# Mutational analysis of a nanobody against a LysR-family regulator

A helix-borne tyrosine, with aliphatic residues and arginines nearby, marks the site studied here on a LysR-family transcriptional regulator from Pseudomonadota. The binder is a 124-residue nanobody. All structures and binding effects are computed and would need experiments to confirm them.

Target sequence, possibly a single domain: MSLTLRQVRYFVATAEIGQISQAAIHLNISQSAVTTAIKELEGMLGTLLFQRSAQGMSLTEAGRHFLNRAYVILRSVDDALNSPQA

Starting nanobody: QVQLQESGGGLVQPGGSLRLSCAASGRTSGVSRIGWFRQAPGKGREFVASIVMEIDFTDYTDSVKGRFTISRDNAKNTMYLQMNNLKPEDTATYYCARIFLYGLTVRRLEYDHWGQGTQVTVSS

Residues are numbered sequentially along each chain, not by an antibody scheme. In the starting model, CDR2 covers the target's Tyr71 and its helical neighbours, while CDR1 and CDR3 meet the stretch around target Glu16. Each variant is built on and compared with the current lead, initially the starting nanobody.

## I55E

Predicted affinity decreases sharply with I55E. In CDR2, Ile55 rests against target Arg64, Leu67, Asn68 and Tyr71, whereas the glutamate variant cannot be placed reliably. Despite the nearby arginine, this patch probably needs nonpolar surface, and covering a carboxylate would cost it favourable contact with water.

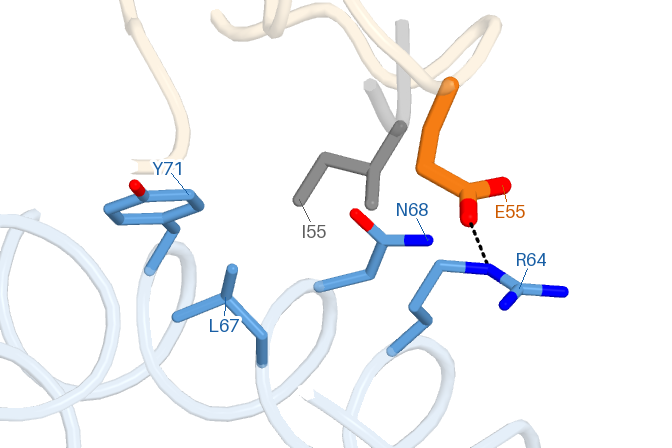
I55E, with the old side chain in gray, the new one in orange, and target Arg64, Leu67, Asn68 and Tyr71 in blue. Here and below, any dashes link polar atoms that lie close in one sampled model; the text goes by what most predictions agree on, which may be fewer bonds.

## L101Y

L101Y is predicted to be neutral. This CDR3 position keeps its backbone hydrogen bond to target Glu16, and the tyrosine also packs against target Leu74 and hydrogen-bonds to Asp78. The added contacts bring no clear benefit, so Leu101 stays.

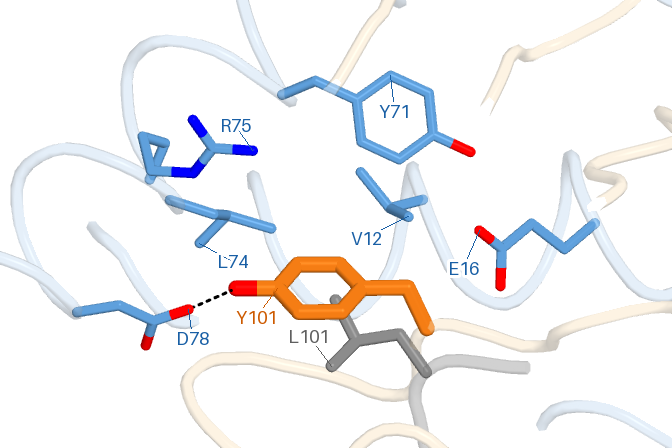
L101Y among target residues including Glu16, Leu74 and Asp78.

## F57E, Y102I and G103D

The variant combining F57E, Y102I and G103D underperforms in silico and has no dependable pose. In the current lead, CDR2's Phe57 lies on target Tyr71 and Arg75, CDR3's Tyr102 lies on target Ile17 and His26, and Gly103 has no lasting contact. Losing the aromatic rings or adding the acids could be responsible.

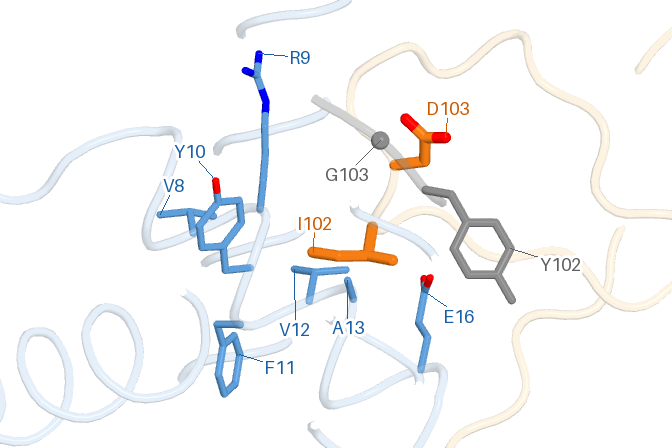
Y102I and G103D, overlaid on the earlier pose, near target Arg9, Val12, Ala13 and Glu16.

## F57M, D59P and L101Y

Computed binding goes down steeply with F57M, D59P and L101Y, leaving the binding mode unresolved. Since L101Y is neutral alone, suspicion falls on CDR2. Methionine removes the ring that meets target Tyr71 and Arg75, and proline may distort the backbone where the binder's Asp59 grazes that arginine.

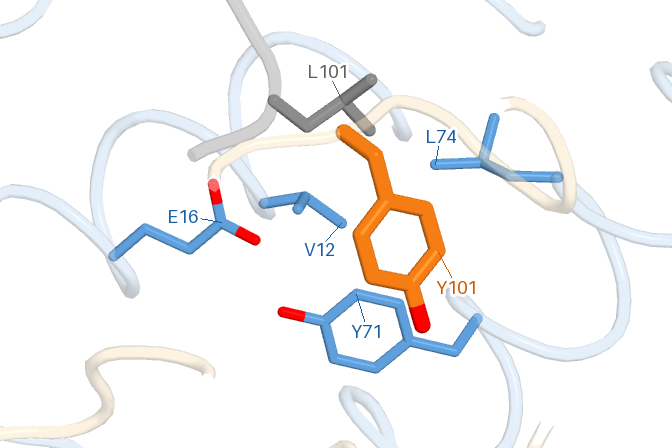
L101Y, overlaid on the earlier pose, near target Val12, Glu16, Tyr71 and Leu74.

## S29I, V31T and D59N

Together, S29I, V31T and D59N have a strongly negative predicted effect, and no trustworthy pose emerges. In the current lead's CDR1, Ser29 hydrogen-bonds to the backbone of target Ile17, while Val31 pairs backbones with target Ala15 and packs on Ala15 and Leu67. The mutations remove a hydroxyl, make a nonpolar contact more polar and neutralize a charge near target Arg75, but their effects cannot be separated.

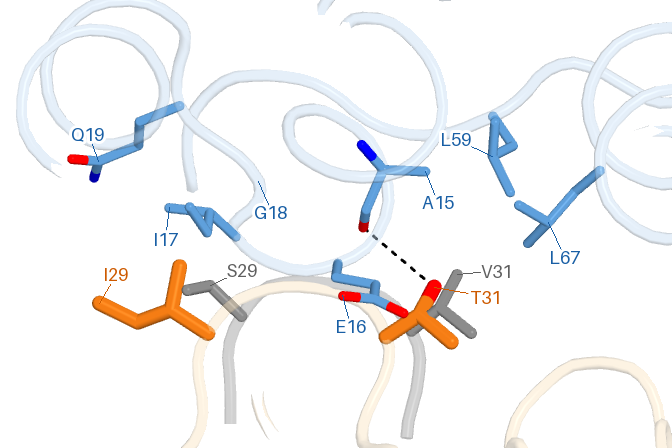
V31T and S29I near target Ala15, Ile17, Gly18 and Leu67.

## R33P

R33P is predicted to be beneficial and becomes the current lead. In CDR1, Arg33 only brushes target Glu16 and Tyr71, whereas proline packs against Glu16. The binder's Tyr102 also leaves target Ile17 and His26 and gains a backbone hydrogen bond to Glu16. A compact, rigid residue may let the loops settle around this glutamate better than a long, oppositely charged one.

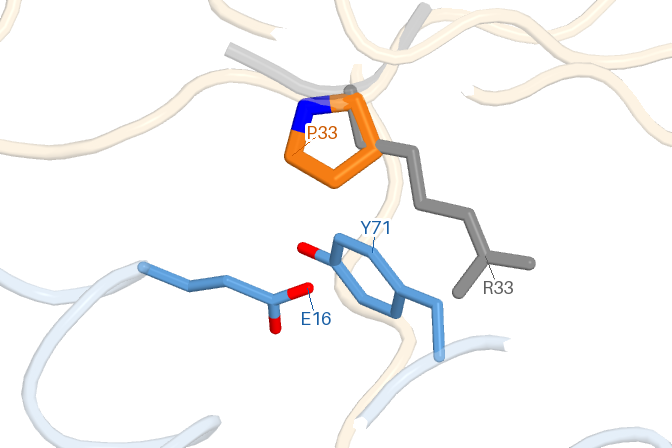
R33P beside target Glu16 and Tyr71.

## I55K, F100N and Y102R

With I55K, F100N and Y102R, predicted affinity decreases greatly and the model finds no convincing arrangement. Ile55 had covered the patch around target Leu67, Phe100 had touched target Ile17, and Tyr102 had packed on target Val12, Ala13 and Leu27. Polar or charged replacements plausibly suit these largely nonpolar surfaces poorly, though no single mutation can be blamed.

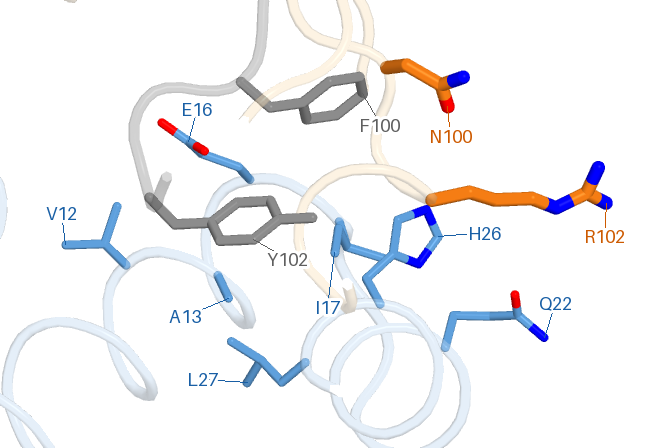
Y102R and F100N, overlaid on the earlier pose, near target Val12, Ala13, Ile17 and Leu27.

## F100I

F100I is predicted to be deleterious. The CDR3 phenylalanine packs against target Ile17, but isoleucine makes no persistent contact. Hydrophobicity alone seems insufficient here, and the ring's reach or shape probably matters.

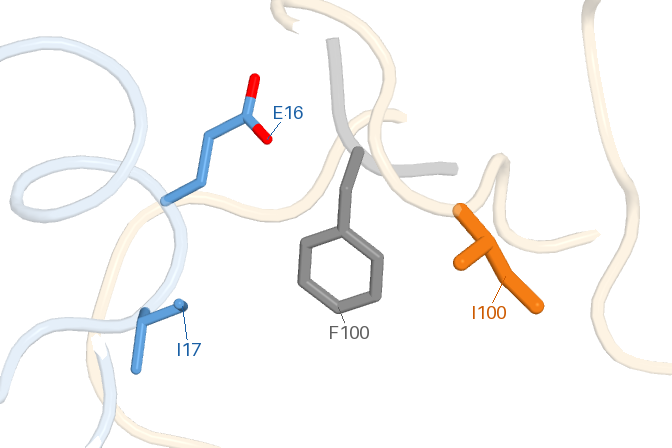
F100I near target Glu16 and Ile17.

## I55V, L104R and D112G

The combination of I55V, L104R and D112G outperforms the current lead in silico and replaces it. Val55 keeps isoleucine's packing partners and adds a backbone hydrogen bond to target Asn68, perhaps because a shorter side chain allows a closer approach. In CDR3, Leu104 skims target Leu74 and Asp78, Arg104 skims only Asp78, and position 112 stays off the target. The gain belongs to the set as a whole.

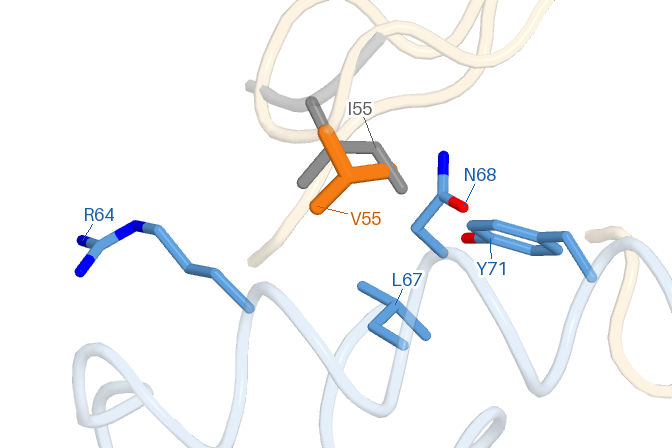
I55V against target Arg64, Leu67, Asn68 and Tyr71.

## L109E

Computed binding goes down substantially with L109E. Neither side chain at this CDR3 position holds a contact with the target, yet the interface shifts. The binder's Phe57, Arg98 and Tyr102 lose contacts with target Arg75, Glu16 and Leu27, respectively. Phe100 reaches target His26 and Arg107 bonds to the target's Glu16 backbone, but Arg104 approaches the similarly charged target Arg75. Leu109 may therefore support the loop's shape.

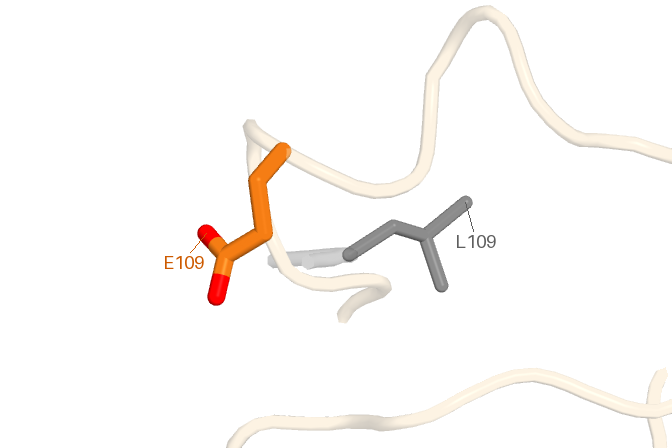
L109E, with the old binder overlaid on the new pose and no target residue close enough to draw.

## F57Y

F57Y leaves predicted affinity essentially unchanged and is not adopted. Tyrosine retains phenylalanine's packing on target Tyr71 and Val72 but loses that on Arg75, and the binder's framework Lys65 moves near the same positive residue. Either ring appears acceptable.

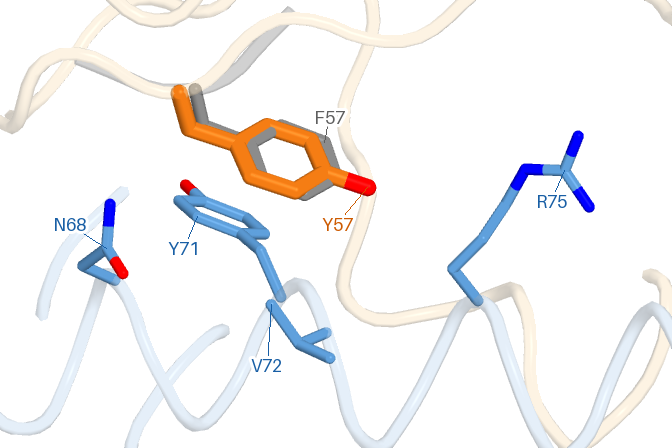
F57Y beside target Asn68, Tyr71, Val72 and Arg75.

## L101H

The predicted effect of L101H is negative. Like leucine, histidine forms a backbone hydrogen bond to target Glu16 and packs on Tyr71, so the contacts do not explain the decline.

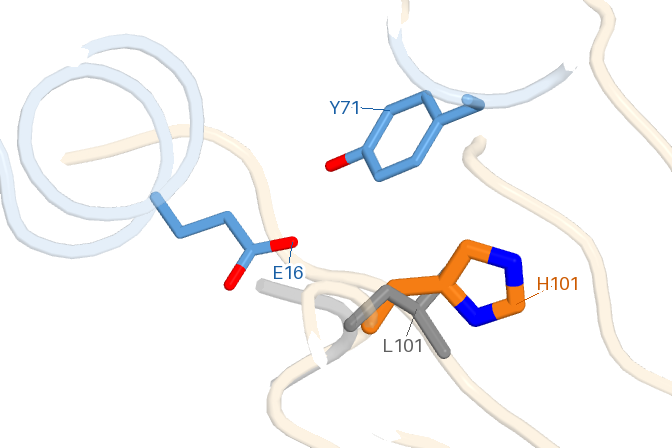
L101H near target Glu16 and Tyr71.

## P33S, V55I and Y102L

The variant carrying P33S, V55I and Y102L underperforms badly in silico. Ser33 only grazes target Glu16, where proline packed, and Ile55 lacks valine's packing on target Arg64 and its hydrogen bond to Asn68. Leu102 moves to target Tyr71, giving up tyrosine's backbone bond to Arg9 and its packing on Val12, Ala13 and Leu27. All three loops are affected, and any could contribute.

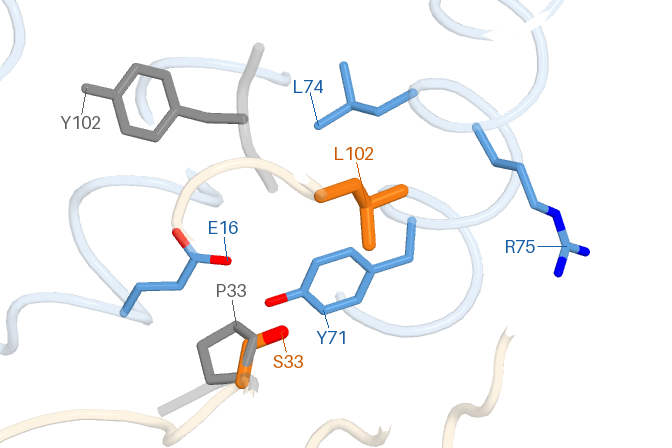
Y102L and P33S, with the old binder overlaid on the new pose, near target Glu16, Tyr71, Leu74 and Arg75.

## V52T, F57M and L101A

V52T, F57M and L101A together are predicted to be strongly deleterious. In CDR2, Thr52 and Met57 keep their predecessors' contacts, while Ala101 retains the backbone bond to target Glu16 but no longer reaches Tyr71. The binder's Val31 and Ser32 gain backbone bonds to Glu16, but Val31 and Val55 both leave target Leu67, and Val55 also leaves Arg64. The new hydrogen bonds apparently fail to offset the lost packing.

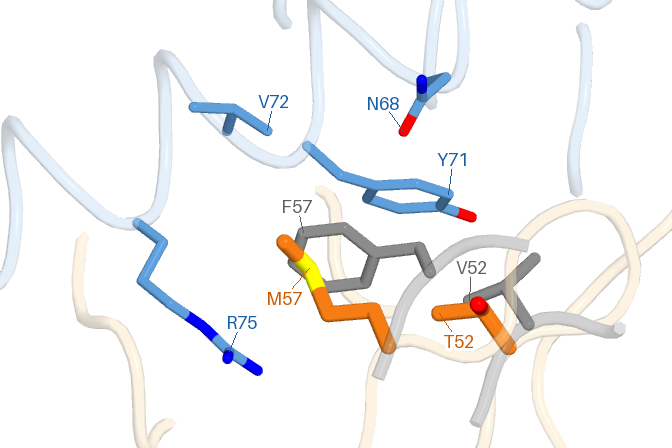
F57M and V52T beside target Asn68, Tyr71, Val72 and Arg75.

## S29I, G103T and R108T

Computed binding holds steady with S29I, G103T and R108T, and the current lead is kept. Ile29 trades serine's hydrogen bond to the target's Ile17 backbone for packing on Gly18. In CDR3, Thr103 loses glycine's faint contact with target Arg9, and position 108 remains out of contact. The serine bond seems dispensable in this setting.

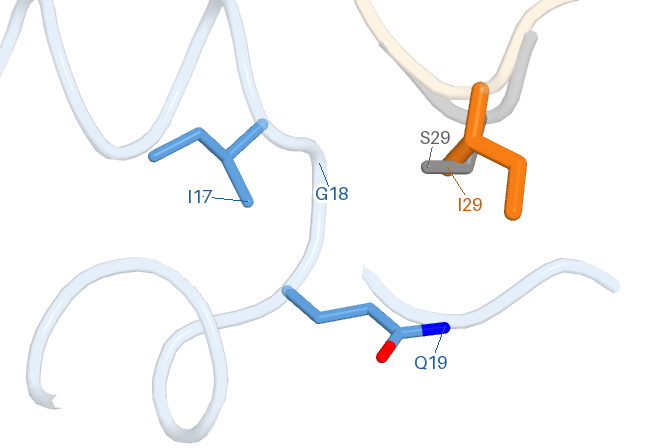
S29I beside target Ile17, Gly18 and Gln19.

## I34L, M53W and F57Y

Predicted affinity increases with I34L, M53W and F57Y, and all three are carried forward. Positions 34 in CDR1 and 53 in CDR2 have no stable target contact before or after. Tyr57 again keeps target Tyr71 and Val72 and releases Arg75, which the binder's Lys65 approaches. Because F57Y alone is neutral, the gain probably involves one or both of the other mutations, perhaps through loop shape, but the contacts do not explain it.

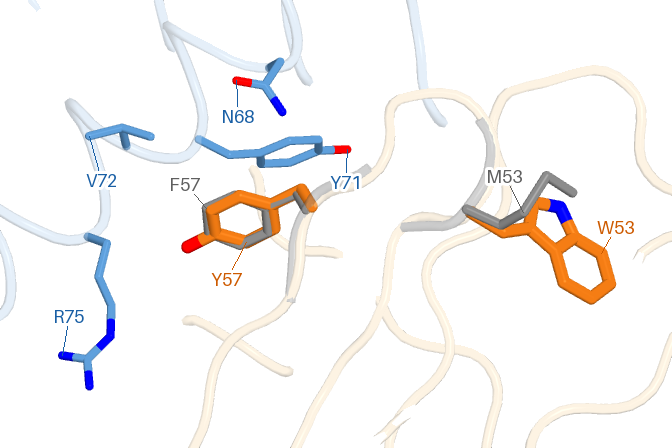
F57Y and M53W near target Asn68, Tyr71, Val72 and Arg75.

## The resulting design

The best design carries R33P, I34L, M53W, I55V, F57Y, L104R and D112G. It far outperforms the starting nanobody in silico, and its interface is modelled with confidence.

Final sequence: QVQLQESGGGLVQPGGSLRLSCAASGRTSGVSPLGWFRQAPGKGREFVASIVWEVDYTDYTDSVKGRFTISRDNAKNTMYLQMNNLKPEDTATYYCARIFLYGRTVRRLEYGHWGQGTQVTVSS

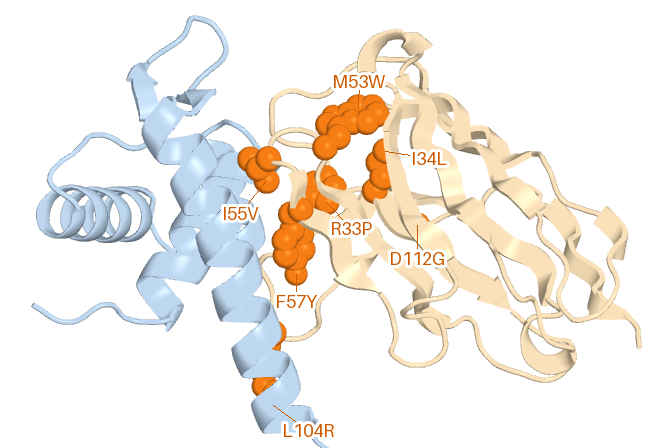
The final complex, with the target in pale blue, the binder in pale orange and side chains that differ from the start as orange spheres.

## What the predictions favor

Along the target helix from Arg64 to Arg75, the predictions favor mostly nonpolar cover. The binder supplies Val31 against Leu67, a small aliphatic residue at 55, an aromatic ring at 57, and Val52 and Leu101 against Tyr71. At the edge, the binder's Asp59 forms a salt bridge with target Arg75 and Tyr60 adds a backbone hydrogen bond, although Lys65 and Arg107 remain close to that like charge.

Around target Glu16, the favored features are proline at binder position 33 and backbone hydrogen bonds from Val31 and Leu101 to Ala15 and Glu16, respectively. CDR3 does best with aromatic residues at 100 and 102: in the final model, Phe100 meets target His26 and Tyr102 covers Val12, Ala13 and Leu27.

The predictions argue against charge at binder position 55, isoleucine at 100, histidine at 101 and glutamate at 109. They also caution against judging by contacts alone, since extra contacts can be neutral and residues that never touch the target can change computed binding considerably.